Interviewer: The target has a tryptophan right beside a pair of cysteines. What protein is it?

Designer: Bacterial thioredoxin, which uses those cysteines to reduce disulfides in other proteins. No binder here has been made or assayed, so every structure and outcome is a computed prediction.

Interviewer: The target sequence is: MSSELIVHTSDAAFEKDVLNADIPVLLDFWAPWCGPCKMIAPILDDIAAEFEGRLKVVKLNIDDNEATPSRFGVRGIPTLMVFKNGEVVATKVGALAKGQLTAFVEASIA

The starting nanobody is: QVQLVETGGGLVQPGGSLRLSCTASGFDSSYQYMTWYRQAPGKQRELVAVISTFDNTTNYTDSVRGRFTISRDNTKNMVYLQMNSLKPEDTAVYYCNVFGNSSWGQGTQVTVSS

Predicted structure:
């Protein structure tokens, strides 16, 4: 199941899971009450499988984790960020169709 | 960047009601959610309610669902929390914020005690 490739991080684990990762990270800021977040969840599962070994897909639930969204200026969800070597290299706010999200990832990790 | 001022707290008996108000100075349309949190002594701050600034959809933590109502004034940068059927476990300092803002107000104390 591709959903088992998704890492669920927290404010406490964020440095380990995202900033210190060995490969690029696609970070999804989401909440269970966010309809558009739920719409992209299966797309993120597909991305995790398709990019296995080249991309780490990480999710942060903002209900329980207020510090990291504030640190990165996240004011809306879903927000997708790509990290390379501990730094943000791309940001997308809002839900995307699979083709758009795939293109966003490929452009960001190139 | 956004400064928050909470008012409306007080001492109330179980079963009572209070209405909290929050002014969000510096708020603009880049902030997509307004929130209420609470913090009881010795506990972590917890989310209570959220309202979307886009379409006013709301959500609540389970312990307050059906008793609390979040609302906002579209013409003013204000958010409200109507608290009905108050219980002793609702005793806390209540804080408002806008999602993504790192500054916090002083909060407003709500005490539910017989």
């Amino acid at each position: 199941m591709s959903s088992e490739l998704i890492v669920h991080t927290s404010d406490a684990a964020f440095e380990k899971d995202v900033l210190n990762a060995d490969i690029p990270v696609l970070l999804d800021f989401w909440a269970p009450w966010c309809g558009p977040c739920k719409m992209i969840a299966p797309i993120l599962d597909d991305i995790a499988a398709e990019f296995e070994g080249r991309l780490k897909v990480v999710k942060l639930n903002i209900d329980d984790n207020e510090a990291t969204p504030s640190r990165f200026g996240v004011r809306g969800i879903p927000t997708l960020m790509v990290f390379k070597n501990g730094e943000v290299v791309a940001t997308k706010v809002g839900a995307l169709a699979k083709g758009q999200l795939t293109a966003f990832v490929e452009a960001s990790i190139a | 960047q956004v400064q928050l001022v909470e008012t409306g707290g007080g001492l109330v008996q179980p079963g009572g009601s209070l209405r909290l108000s929050c002014t969000a100075s510096g708020f603009d349309s880049s902030y997509q959610y307004m929130t209420w949190y609470r913090q009881a002594p010795g506990k972590q701050r917890e989310l209570v309610a959220v309202i979307s600034t886009f379409d006013n959809t709301t959500n609540y933590t389970d312990s307050v669902r059906g008793r609390f109502t979040i609302s906002r004034d579209n013409t003013k940068n204000m958010v409200y929390l109507q608290m009905n059927s108050l219980k002793p476990e609702d005793t806390a300092v209540y804080y408002c914020n806008v999602f993504g803002n790192s500054s916090w107000g002083q909060g407003t104390q709500v005490t539910v005690s017989s």

Numbering runs sequentially along each chain, with no antibody scheme. The first mutation is Y31K, in the binder's CDR1. What does the tyrosine touch, and does the variant enhance affinity, reduce it or leave it alone?

Designer: The starting design has no reliable pose, so none of its residues has contacts I can name. The variant is predicted to reduce affinity. It has no reliable pose either, and the start remains our working design, the best so far.

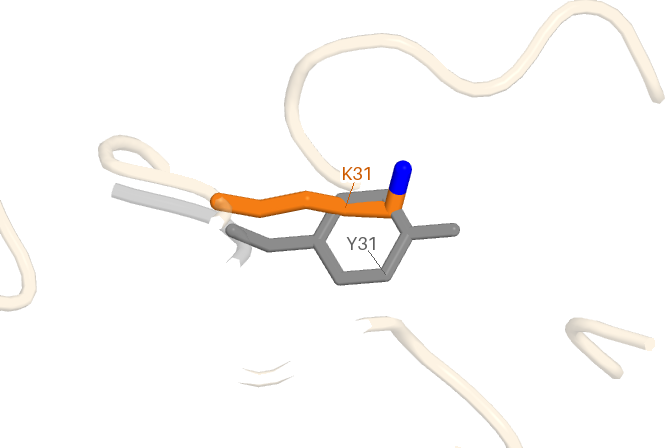
Y31K, with the old binder overlaid on the new pose and no target residue near enough to draw; close-ups show old side chains in gray, new ones in orange and target residues in blue. Here and below, any dashes link polar atoms that lie close in one sampled model; a bond that most other predictions lack is treated as absent in the text.

Interviewer: With G100Q, in CDR3, does binding go down?

Designer: Yes, in the prediction it does. The pose stays uncertain, so contacts offer no explanation.

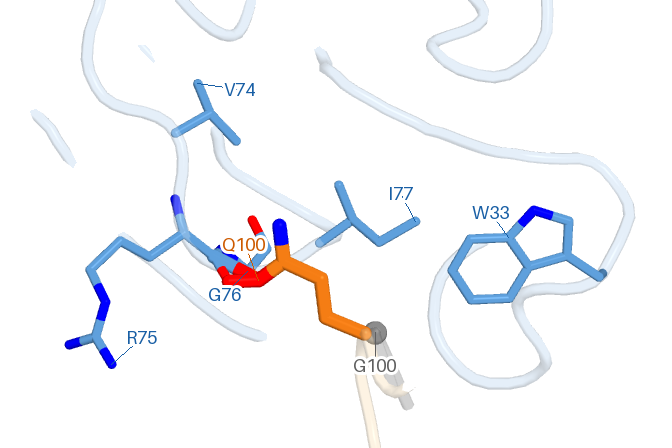
G100Q, with the old binder overlaid on the new pose, beside target W33 and V74 to I77.

Interviewer: How does S30D, in CDR1, compare with the working design?

Designer: Its predicted affinity falls short. The added negative charge does not settle the binder on any site.

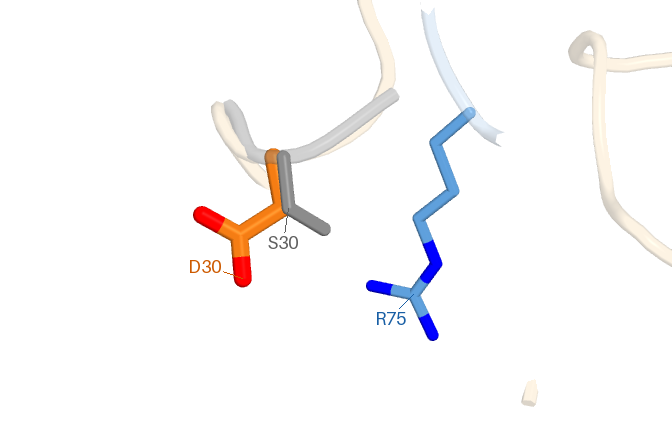
S30D, shown with target R75.

Interviewer: How would you classify N101D, in CDR3?

Designer: As affinity-reducing, by computation. The amide becomes an acid of nearly the same shape, and the docking remains unresolved.

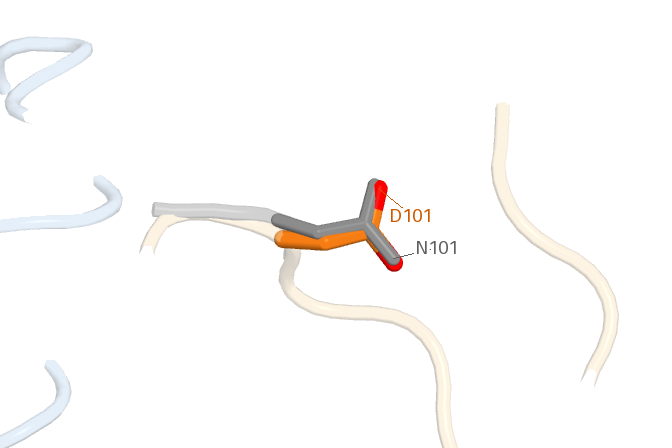
N101D, with no target residue near enough to draw.

Interviewer: G100Y puts an aromatic ring in place of that CDR3 glycine. Does binding drop?

Designer: Yes, it is expected to. Both replacements cost the loop a glycine's flexibility, which may matter, but without a trustworthy pose that is a guess.

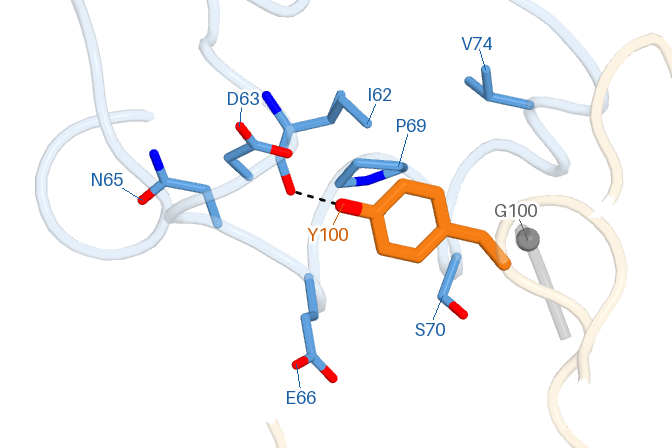
G100Y, near target I62, D63, E66, P69 and S70.

Interviewer: How does Y33F, which removes a hydroxyl in CDR1, measure up?

Designer: It closely matches the working design in predicted affinity, so it is not kept. It does give a credible pose, with binder F33 lying against target W33 and I77. That suggests a nonpolar patch that suits a ring.

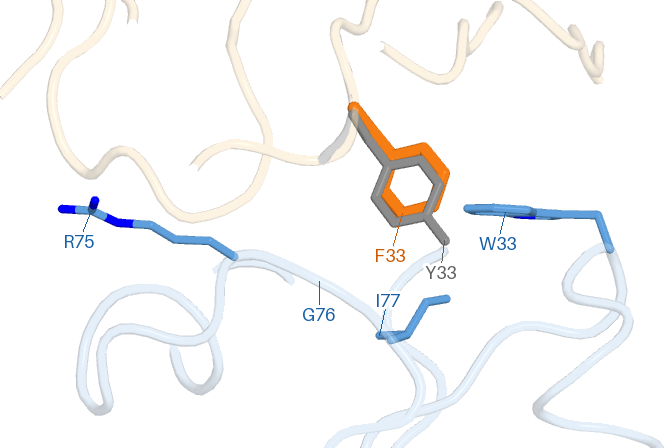
Y33F, with target W33, R75, G76 and I77.

Interviewer: Is Y33Q, at the same tyrosine, enhancing, reducing or neutral?

Designer: Reducing, the prediction says, and no dependable pose emerges. Since phenylalanine is tolerated, I infer that the ring matters more than the hydroxyl.

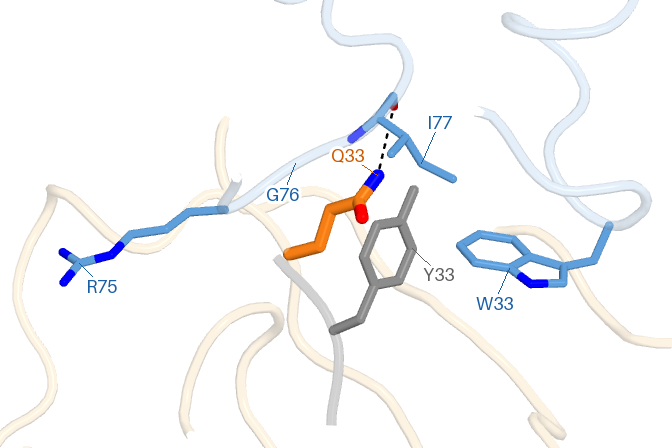
Y33Q, with target W33, R75, G76 and I77.

Interviewer: Does Y31M lower binding?

Designer: Yes, modelled binding falls, and the placement is still unclear. Neither a charged nor a nonpolar flexible chain makes up for this tyrosine.

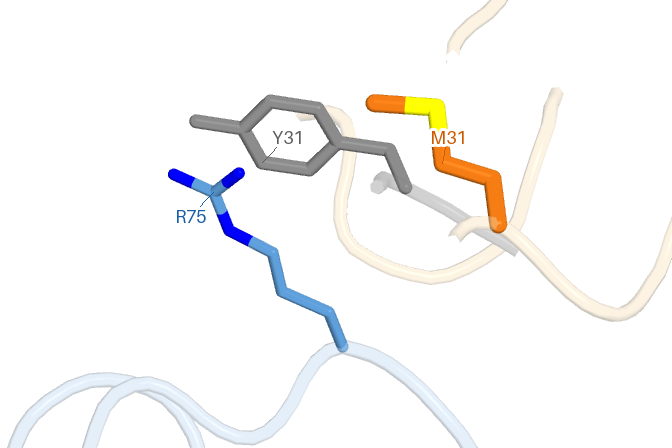
Y31M, shown with target R75.

Interviewer: Where does D28F, in CDR1, stand against the working design?

Designer: Below it in predicted affinity. An acid gives way to a hydrophobic ring, but there is no firm pose from which to read a cause.

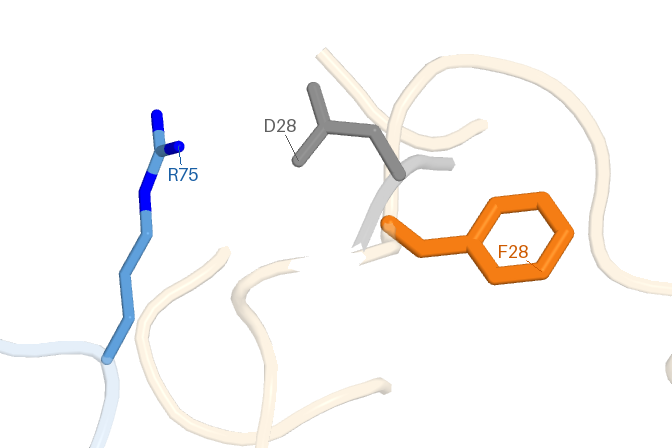
D28F, shown with target R75.

Interviewer: What class does F99L, in CDR3, fall into?

Designer: It is predicted to enhance affinity, and becomes the working design. The binder now has a well-defined pose, with L99 nestled against target I62, R75 and G76. Leucine keeps the nonpolar character with less bulk, which probably lets the loop sit more easily.

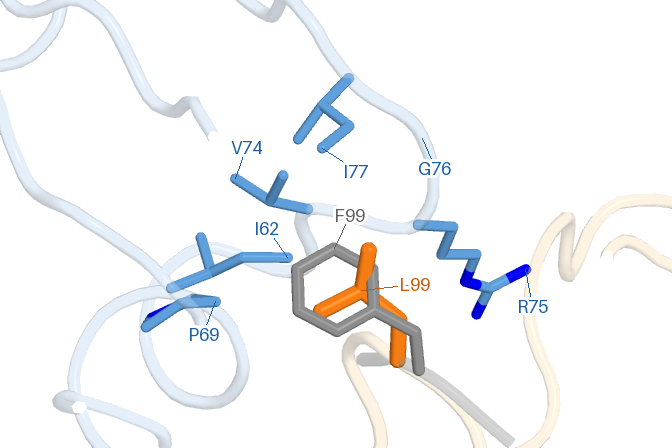
F99L, among target I62, P69 and V74 to I77.

Interviewer: Next is N59Y, in CDR2. What does the asparagine touch, and does binding go down?

Designer: It rests on target W33. Predicted binding goes up instead, so we keep the mutation. Y59 meets the same tryptophan, plausibly offering it a broader surface. Elsewhere, binder L99 reaches target I77 and binder W104 gains a hydrogen bond to target E66, while binder L47 loses contact with target D63.

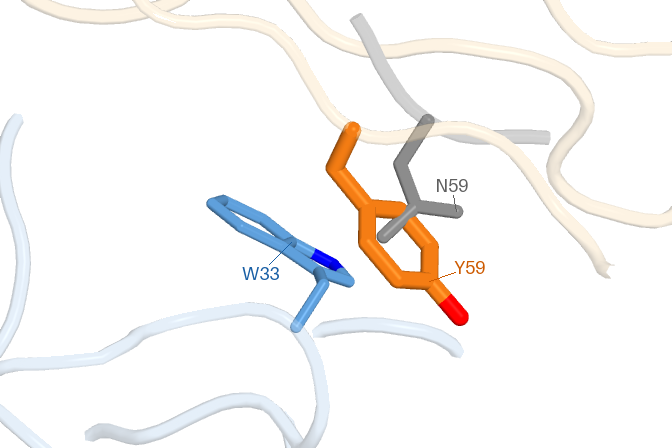
N59Y, shown with target W33.

Interviewer: G100Q comes up again, now in this background. What is the glycine doing, and how does the variant compare?

Designer: Its backbone hydrogen-bonds to target S70. The variant falls far short in predicted affinity and is dropped. The pose is no longer reliable. Perhaps the loop has no room for a side chain here, or needs a backbone shape that favors glycine; either would fit all the substitutions at this position.

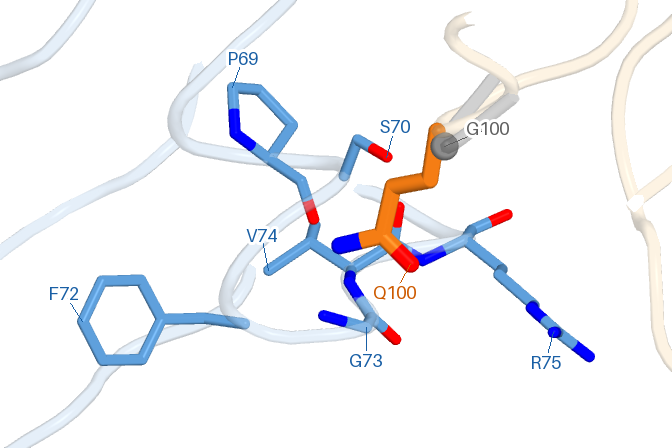
G100Q, with the variant overlaid on the earlier design's pose, near target P69, S70, V74 and R75.

Interviewer: How do you classify L99V+S102G, both in CDR3?

Designer: Beforehand, L99 contacts target I62, R75, G76 and I77, while S102 only grazes target S70. The pair is computed to enhance affinity, and both are carried forward. V99 sits against target W33 and I62, and G102 still just brushes S70. Binder Y37 gains a hydrogen bond to target D63, and the one from binder G100 to S70 disappears, so that bond seems dispensable. The smaller residues may let the binder reseat, but I cannot credit either mutation alone.

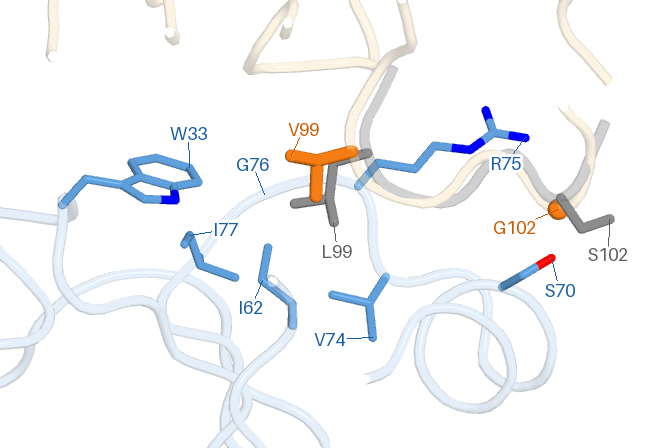
L99V+S102G, with target W33, I62, S70 and V74 to I77.

Interviewer: V99Q replaces that valine against target W33 and I62. Does binding decline?

Designer: Yes, steeply, according to the prediction, and the pose becomes uncertain. A polar amide would probably give up water between those nonpolar side chains without finding a partner in return.

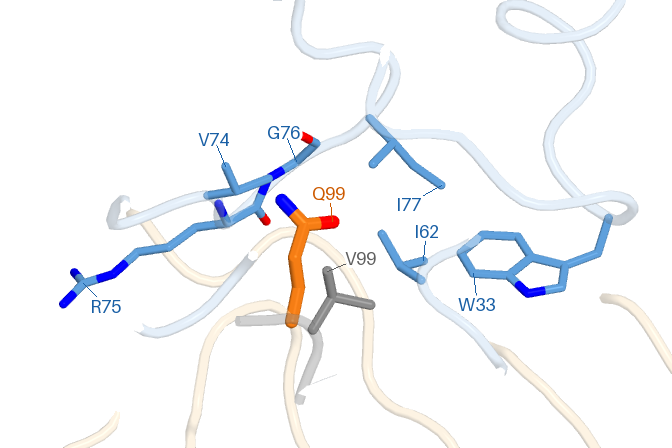
V99Q, with the variant overlaid on the earlier design's pose, near target W33, I62 and V74 to I77.

Interviewer: And V99F, which swaps the same valine for the original ring?

Designer: It falls short of the working design in predicted affinity, so valine stays. F99 spreads over target I62, P69, V74, R75, G76 and I77, but no longer meets W33, and binder Y37 loses its hydrogen bond to target D63. The ring touches more, yet its bulk probably shifts the rest of the interface.

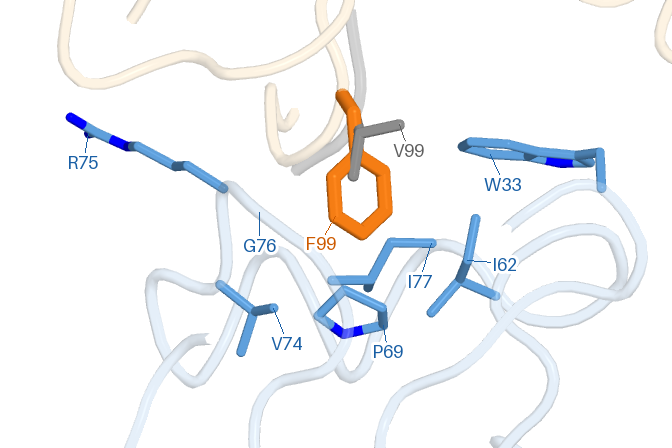
V99F, among target W33, I62, P69 and V74 to I77.

Interviewer: Is V50A, in CDR2, enhancing, reducing or neutral?

Designer: V50 leans on target W33. The variant is predicted to be enhancing and becomes the working design. Alanine keeps that contact, while binder D28 gains a salt bridge with target R75 and binder Y37 settles against target D63. Trimming the side chain may give the tryptophan room and let the two surfaces close up.

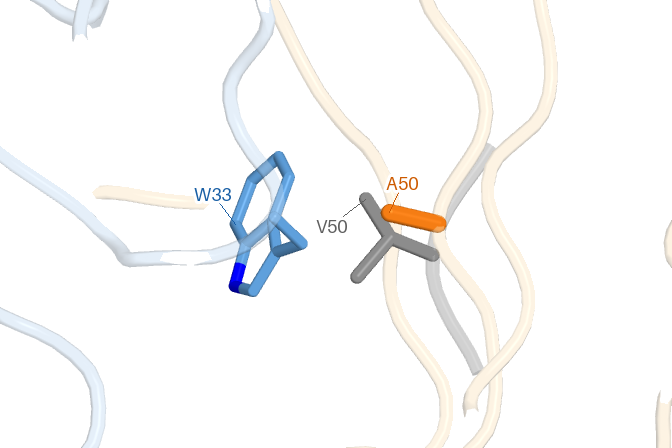
V50A, shown with target W33.

Interviewer: Does binding fall with S52D, also in CDR2?

Designer: The serine has no lasting contact with the target. Modelled binding rises, and the mutation is kept. The aspartate has no lasting contact either, but binder Q32 trades its packing against target R75 for a hydrogen bond to the backbone of target I77. The effect may be indirect; the contacts do not show how it arises.

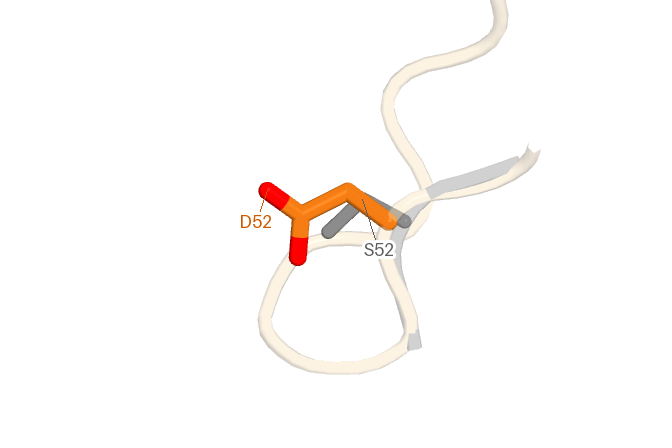
S52D, with no target residue near enough to draw.

Interviewer: How does S30Q compare with the working design?

Designer: Binder S30 hydrogen-bonds to target R75. The variant is expected to bind less well, so serine stays. Q30 keeps that bond, but binder Y31 loses its own to R75, and binder T35 comes away from target W33. The longer side chain may disturb how CDR1 fits around the arginine.

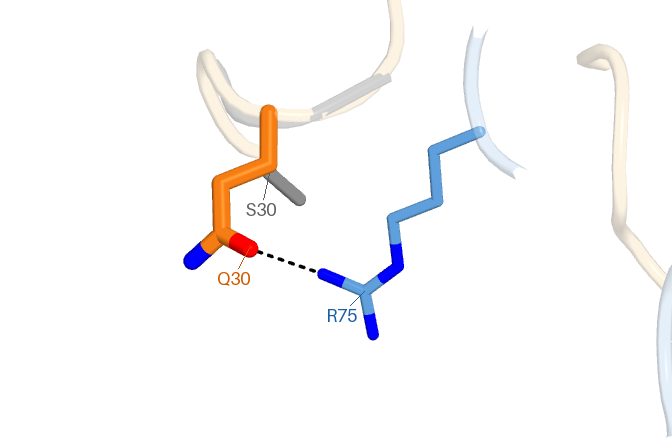
S30Q, shown with target R75.

Interviewer: Which design comes out best overall?

Designer: The one carrying V50A+S52D+N59Y+F99V+S102G. Its predicted binding is far better than the start's, and its modelled interface is well defined.

Its sequence is: QVQLVETGGGLVQPGGSLRLSCTASGFDSSYQYMTWYRQAPGKQRELVAAIDTFDNTTYYTDSVRGRFTISRDNTKNMVYLQMNSLKPEDTAVYYCNVVGNGSWGQGTQVTVSS

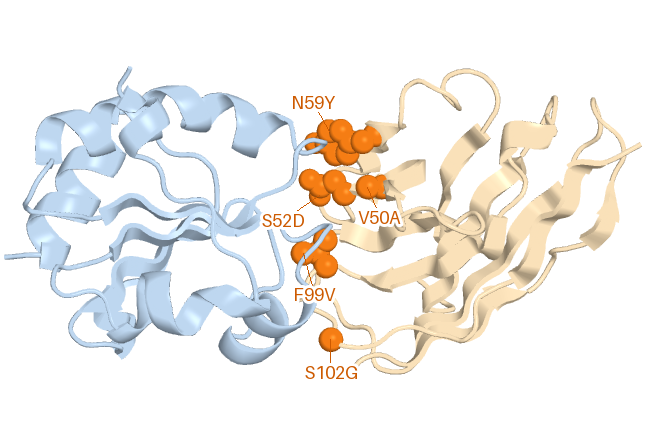
The whole final complex, with the target in pale blue, the binder in pale orange and side chains that differ from the start as orange spheres.

Interviewer: So what does this target want from a binder?

Designer: The predictions favor, first, a largely nonpolar cradle for target W33, made by binder Y33, T35, L47, A50, Y59 and V99. They prefer aromatic rings at binder positions 33 and 59, a small residue at 50, and a compact aliphatic one at 99, which also meets target I62.

Second, they favor polar partners for target R75 and the backbone just after it. Binder D28 supplies a salt bridge, S30 and Y31 add hydrogen bonds, and Q32 bonds to the backbones of R75 and I77. Those contacts may be why replacing D28, S30 or Y31 fares poorly, though most of those variants have no clear pose.

Third, the framework engages the target's acids in the model. Binder Y37 hydrogen-bonds to target D63, while binder R45 forms a salt bridge and W104 a hydrogen bond with target E66.

On the binder, the predictions argue against glutamine at 33 or 99, a bulky ring at 99, and replacing G100 with a large residue. Around target W33, they favor side chains that fit over ones that simply touch more.